User: The target is the Tat pathway signal protein from Streptomyces: MTPALLPAAQADAAAGGRVCFFRDAEGAGGAGHVAWALRDPRNSKRWIWGSTDNAQGDSYTPAGKNNGSWMKNGSWNDIRASLKPDPGHRKNLYDAYRCINTAGGDVAAAQRTFRAMRDNGYQIAYNNCLTKAIAIFRKYSPALGSAHLPNGGGTPPNSYFGPVLTKHARGWETPHTYTPIRHK

The starting nanobody, numbered sequentially, is: EVQLLESGGGLVQPGGSLRLSCAASGFTFGSYIMSWVRQAPGKGPEWVSGISEILDIPLYAASVKGRFTISRDNSKNTLYLQMNSLRAEDTAVYYCARYDKEQRRLLTDPRGQGTLVTVSS

A model of the two together, with the target as the first chain:
């Protein structure tokens, strides 16, 4: 058979995908916390982002109970306005982000995966903000396999965001400083 | 009046073991995520390990995973850190900390001095 039947090596067919982690170093008992964002590959000004905050502070939430998951859409500046200090928290809760580009992305699959992660509870080590973001990113772009996006279970989000993505994953940008737009 | 009292540090050779303890009072111990942080000379604080409330689910920094074990005894209001296969880079003052979920911050006892672990050949 001709080469046209060989699978594509790594990329989605569409261009312009991008995913980012945002890091809050003091979250989750000092293990860290992440939010996720992904760009619409068909409209580079449109982003979808969210997190699982579990703001009641419980290390466990059963499936079907509110686990503090949320998702929004808008521009990059809307992310900066959204990821800001909550009442009772320090200002500039998130302080860094890092991204990887993908050839394309399936926003609808990411959104379906978010709804599953919203509904499947929370567990601080193995079903948390990090593991949920990884699940969402993998459905957004199948090219984000373990070489680019290692498993996050049992790994503190700070360790994942920093040394894991730097030393044991391919294609991630170095961390950028994040400055939120101040809330009025 | 939250109090956290660390003990169990000392001088040990590389490859040795120590067990740290943290006696807690002034709050409902079993209701909080508890953590160990350490501060090496001339460096900022480094989170080492945490353990969840209720289910006692542990998490470890990559630098200590597989060598250190965090545990708690809620009936004694005591947090533990078993440190095995110690290395020179583990030398630090170790502090226990309570996680404040409203402030999303680890809180140490401002009166606490921590417990010094020195690993030297």
């Amino acid at each position: 058979m001709t080469p046209a039947l060989l699978p594509a090596a790594q990329a989605d067919a569409a261009a312009g995908g991008r995913v980012c982690f945002f890091r809050d170093a003091e979250g989750a008992g000092g293990a860290g916390h992440v939010a996720w964002a992904l760009r619409d590959p068909r409209n580079s000004k449109r982003w979808i982002w969210g997190s699982t905050d579990n703001a009641q502070g419980d290390s466990y939430t059963p499936a079907g109970k509110n686990n503090g998951s949320w998702m929004k859409n808008g521009s990059w500046n809307d992310i900066r306005a959204s990821l800001k200090p909550d009442p009772g928290h320090r200002k500039n809760l998130y302080d860094a982000y890092r991204c990887i580009n993908t050839a394309g992305g399936d926003v609808a699959a990411a959104q379906r995966t978010f709804r599953a992660m919203r509904d499947n509870g929370y567990q601080i080590a193995y079903n948390n903000c990090l593991t949920k973001a990884i699940a969402i990113f993998r459905k957004y772009s199948p090219a984000l396999g373990s070489a680019h996006l290692p498993n996050g279970g049992g790994t503190p989000p700070n360790s994942y965001f920093g040394p894991v993505l730097t030393k044991h994953a391919r294609g991630w940008e170095t961390p950028h400083t994040y400055t939120p737009i101040r809330h009025k | 009046e939250v109090q956290l009292l660390e003990s169990g540090g000392g001088l040990v050779q590389p490859g040795g073991s120590l067990r740290l303890s943290c006696a807690a009072s002034g709050f409902t111990f079993g209701s909080y995520i508890m953590s160990w942080v350490r501060q090496a000379p001339g460096k900022g604080p480094e989170w080492v390990s945490g353990i969840s409330e209720i289910l006692d689910i542990p998490l470890y920094a990559a630098s200590v995973k597989g060598r250190f074990t965090i545990s708690r005894d809620n009936s004694k209001n005591t947090l533990y850190l078993q440190m095995n296969s110690l290395r020179a880079e583990d030398t630090a003052v170790y502090y226990c900390a309570r996680y404040d979920k409203e402030q999303r911050r680890l809180l140490t006892d401002p009166r606490g001095q921590g417990t010094l672990v020195t690993v030297s050949s």

All structures and binding effects here are computed rather than measured.

What do the binder edits I33→L and S35→H do in the first trial?

Reply: They give a far poorer predicted binder. In the starting CDR1, I33 grazes target G29 and I124, and S35 hydrogen-bonds to the G29 backbone. Histidine may crowd that loop, but the variant has no reliable pose, and neither edit can be blamed alone.

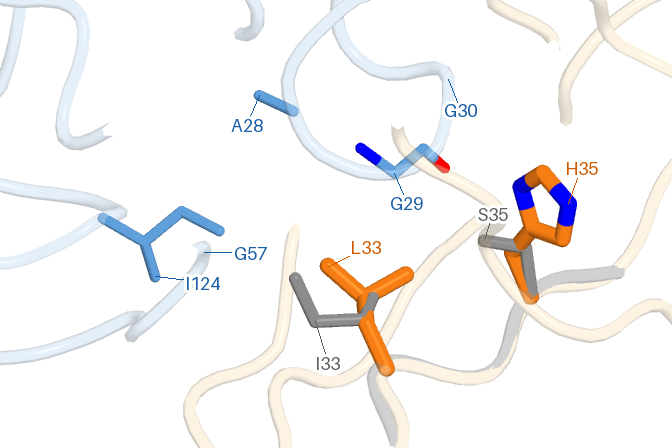
I33→L and S35→H overlaid on the earlier pose near target G29 and I124, with old side chains gray, new ones orange and target residues blue. These views use one predicted model apiece and draw its polar contacts as dashes; only those that persist from model to model count as bonds in the text.

User: Back on the starting design, what about L55→V and R104→T?

Reply: That pair is inferior by the score. Beforehand, L55 in CDR2 rests against target Y60, and R104 in CDR3 forms a salt bridge with target D24. Threonine cannot supply that charge, which may matter, although the new contacts are uncertain.

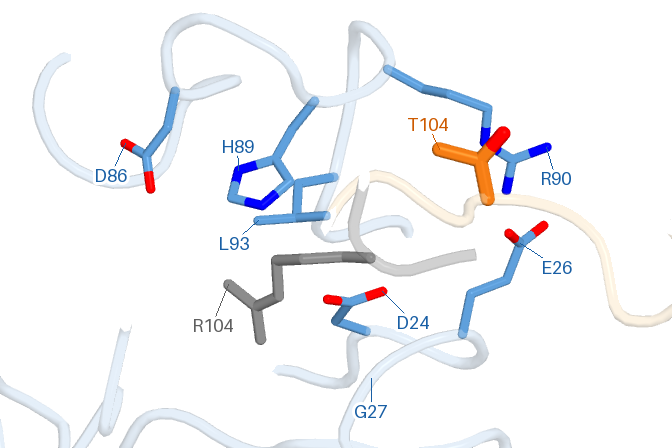
R104→T overlaid on the earlier pose near target D24 and E26.

User: And E102→R with Q103→L?

Reply: This is a better predicted binder and becomes the best design so far. In CDR3, position 102 has no stable contact either way. Q103 brushes target H89 and R90, and leucine only H89, so the contacts do not explain the gain.

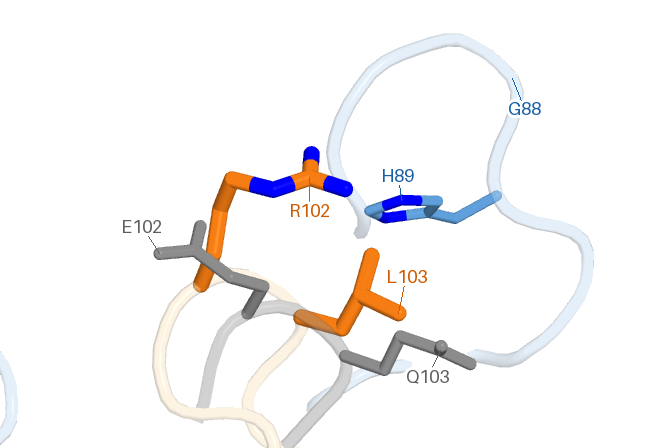
E102→R and Q103→L with target G88 and H89.

User: Building on that, what happens with S31→K, L55→G and L103→F?

Reply: The result is superior by the score, and all three edits carry forward. F103 settles against target G88, G55 gives up target Y60, and position 31 in CDR1 still has no steady partner. Binder I33 and Y99 gain contact with target S59 and G57 respectively, while binder S35, W47 and Y99 lose hydrogen bonds to the target's A28–G29 backbone. A flat ring may suit the exposed glycine, but no edit is isolated.

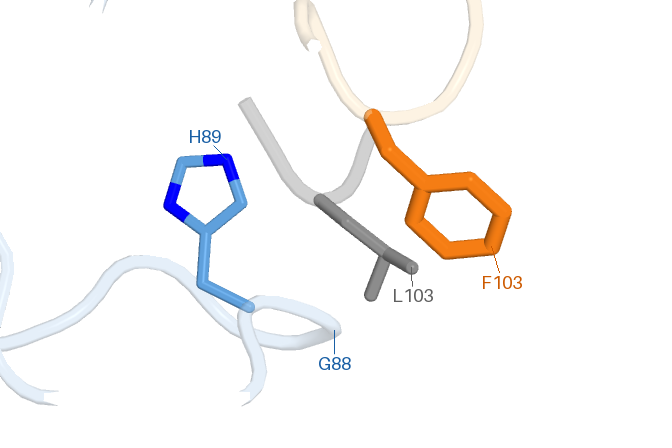
L103→F beside target G88 and H89.

User: How does L59→Y fare?

Reply: It makes a poorer predicted binder, so leucine stays. This CDR2 residue trades target A125 and G154 for A31, I124 and a hydrogen bond to the A28 backbone. The bonds lost in the previous trial return, while binder Y99 leaves target G57. Leucine's fit may matter more than added hydrogen bonds.

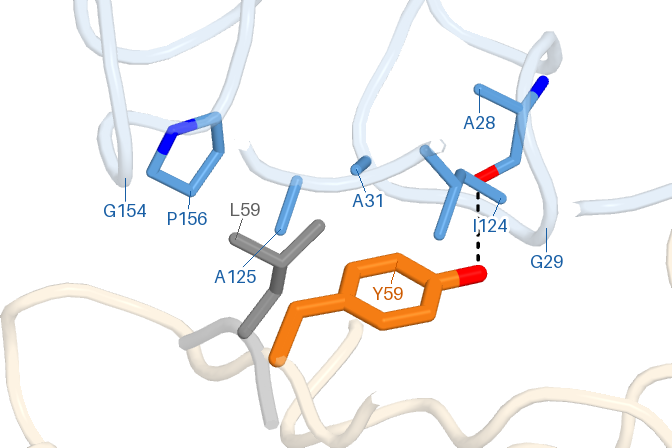
L59→Y among target A28, A31, I124 and G154.

User: What about S52→Y with K101→F?

Reply: By the score, it is far inferior. S52 in CDR2 lightly touches target S59, while K101 in CDR3 lies against target G57 and pairs with D58. The variant cannot be placed reliably, but crowding at 52 and losing the salt bridge are both plausible causes.

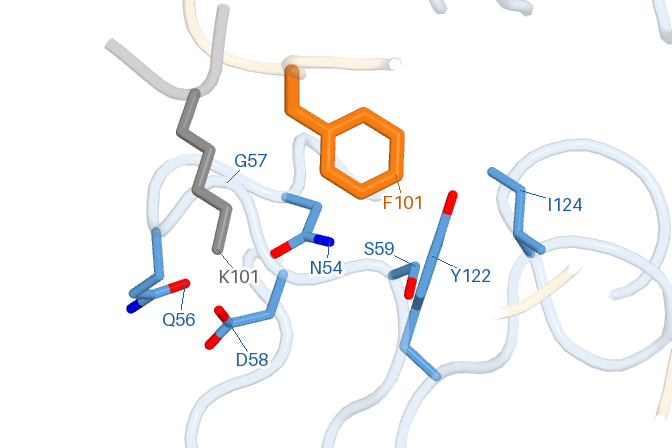
K101→F near target G57 and D58.

User: And I33→T with F103→L?

Reply: Together they yield a much poorer predicted binder. Threonine only skims target S59, where isoleucine fits closely, and leucine loses the ring's contact with target G88. Binder K101 gains packing against target D58, but binder Y99 leaves target G29 and G57. Reduced nonpolar contact at either edited site could be responsible.

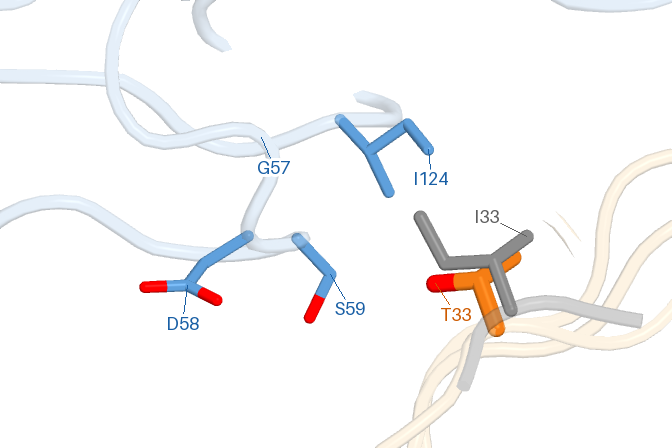
I33→T near target S59 and I124.

User: Suppose L59→Y comes with F103→Q?

Reply: That is far inferior by the score to the best design so far. Y59 makes the same trade as before, and Q103 swaps packing against target G88 for a hydrogen bond from its backbone to target H89. Since L59→Y alone costs less, phenylalanine appears preferable at 103, at least alongside that tyrosine.

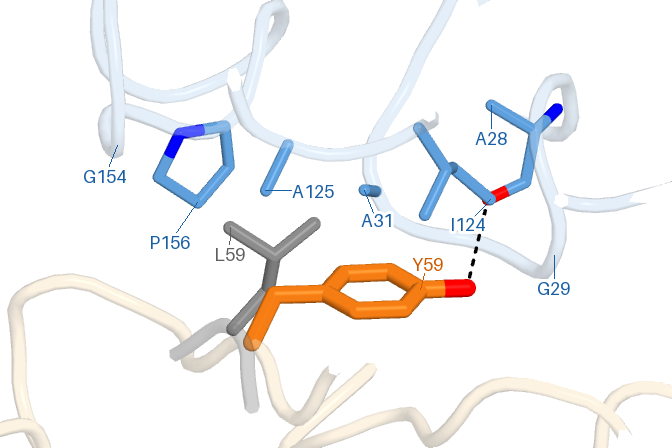
L59→Y with target A28, A31, I124 and A125.

User: What does S52→H do alone?

Reply: It produces a far poorer predicted binder, with no dependable pose. Serine sits just within reach of target S59, so there may be too little room for a ring.

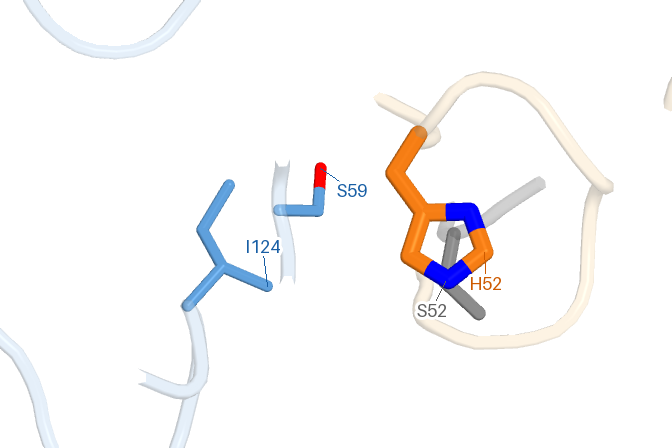
S52→H near target S59 and I124.

User: How about I33→S, I57→H and R104→Y?

Reply: This combination is far inferior by the score. In the best design so far, I33 meets target S59, I57 in CDR2 leans on target Q123 and I124, and R104 hydrogen-bonds to the target backbone at N54 and A55. The edits could disrupt any of these, but no trustworthy pose shows which.

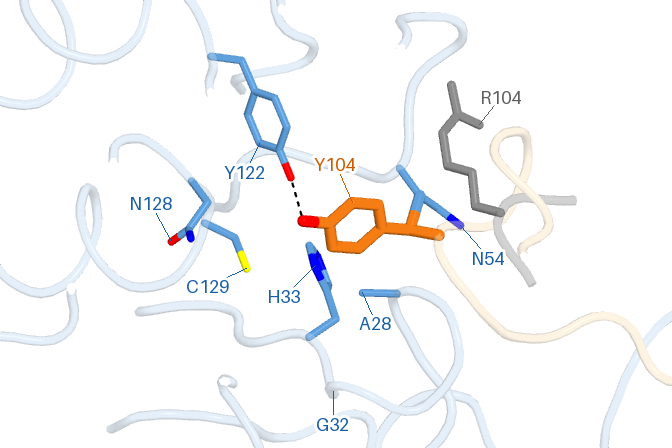
R104→Y near target A28, H33 and N54.

User: What comes of E53→H, Y99→N and R104→Q?

Reply: A much poorer predicted binder results. In CDR2, H53 keeps a hydrogen bond to target S59 and removes a negative charge beside target D58. In CDR3, N99 only grazes target A28 and G29, where tyrosine packs, and Q104 leaves target N54 and A55 for a backbone bond with G29. Any relief of repulsion seems outweighed, though the edits cannot be separated.

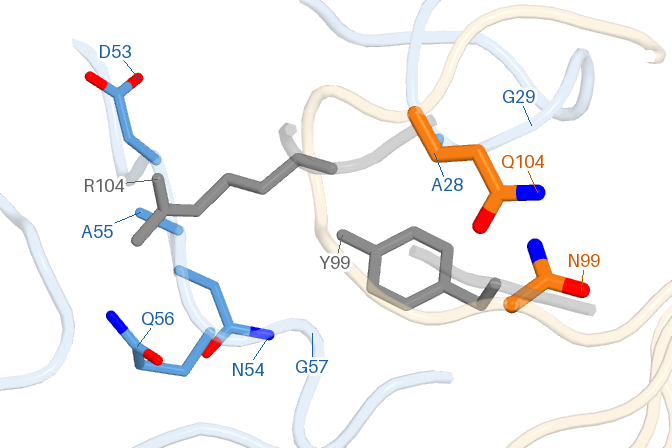
Y99→N and R104→Q with target A28, G29, N54 and A55.

User: And F103→E with R104→N?

Reply: The pair is inferior by the score. E103 gives up target G88 for glancing contacts with H89, R90 and K91, while N104 bonds to the target backbone at A28 instead of N54 and A55. Losing the ring, arginine's reach or net positive charge might explain it.

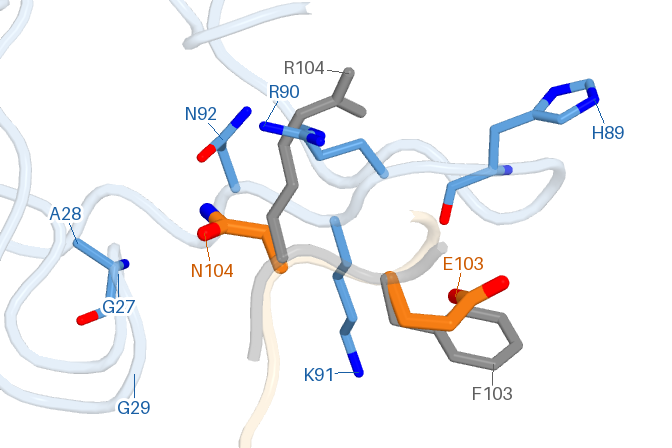
F103→E and R104→N near target A28, H89, R90 and K91.

User: What about Y99→V?

Reply: It gives a better predicted binder, now the best design so far. Tyrosine lies against target A28, G29 and G57, whereas valine has no lasting contact. Meanwhile, binder R104 gains a backbone-to-backbone hydrogen bond with target G29, so the smaller residue may let CDR3 settle against that loop.

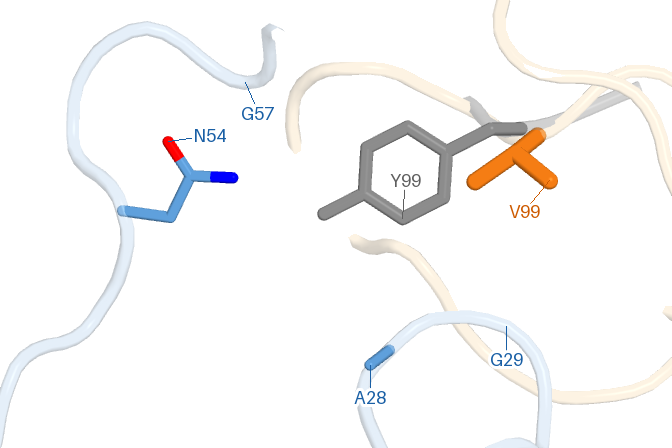
Y99→V near target A28, G29 and G57.

User: With V99 in place, how do R102→G and R105→Q fare?

Reply: The variant is inferior by the score, so both arginines stay. G102 loses a faint touch on target K91. In CDR3, Q105 keeps arginine's packing against target E26 and its bond to the R90 backbone, but lacks the salt bridges to D24 and E26. That lost charge pairing is a plausible cause, though glycine may also loosen the loop.

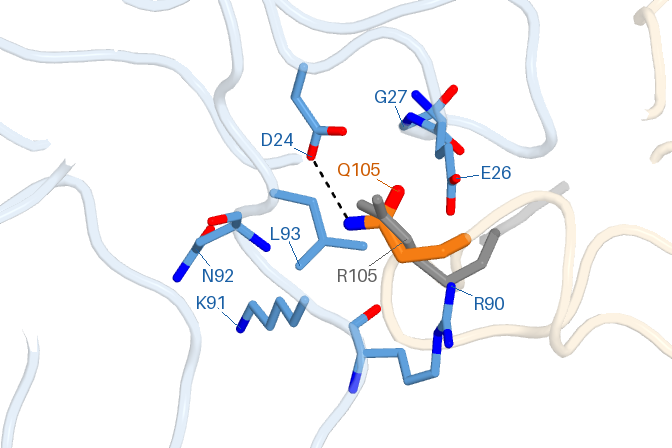
R105→Q beside target D24, E26 and R90.

User: And I33→M with L59→T?

Reply: This is a far poorer predicted binder. M33 keeps contact with target S59 and adds I124, while T59 leaves target G154 and scarcely reaches A125. A short, polar residue may fill position 59 badly, but methionine could contribute too.

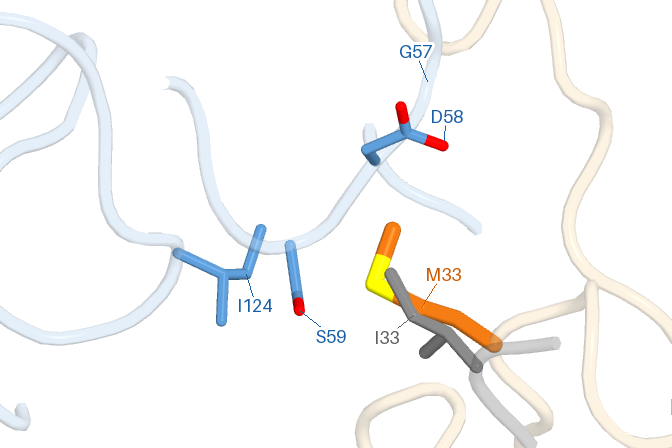
I33→M near target S59 and I124.

User: Which design is best overall?

Reply: The one carrying S31→K, L55→G, Y99→V, E102→R and Q103→F is a far better predicted binder than the start, with a confidently modelled interface. Its sequence is: EVQLLESGGGLVQPGGSLRLSCAASGFTFGKYIMSWVRQAPGKGPEWVSGISEIGDIPLYAASVKGRFTISRDNSKNTLYLQMNSLRAEDTAVYYCARVDKRFRRLLTDPRGQGTLVTVSS

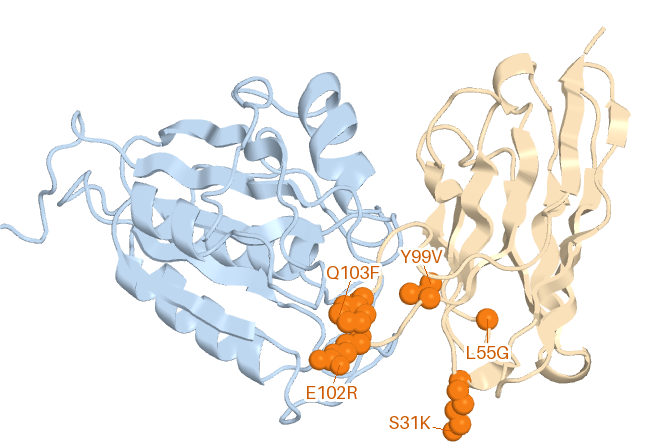
The final complex, with the target pale blue, the binder pale orange and side chains that differ from the start as orange spheres.

User: What does this target want from a binder?

Reply: The predictions favor a positively charged CDR3 fitted against the target's loops. K101 pairs with target D58, R105 pairs with target D24 and E26, and R104 bonds to the target backbone at A28, G29, D53 and N54.

Around these, they favor nonpolar packing: I33 against target S59, framework W47 against target G30, A31 and P156, I57 against target Q123 and I124, L59 against target G154, and L106 against target E26 and G30. Binder E53 adds hydrogen bonds to target S59.

They also prefer valine to tyrosine at binder position 99, small serine at 52 and probably phenylalanine at 103. They disfavor rings at 52 and tyrosine at 59 and, less certainly because those edits come in combinations, replacing I33 or removing the positive charges from CDR3.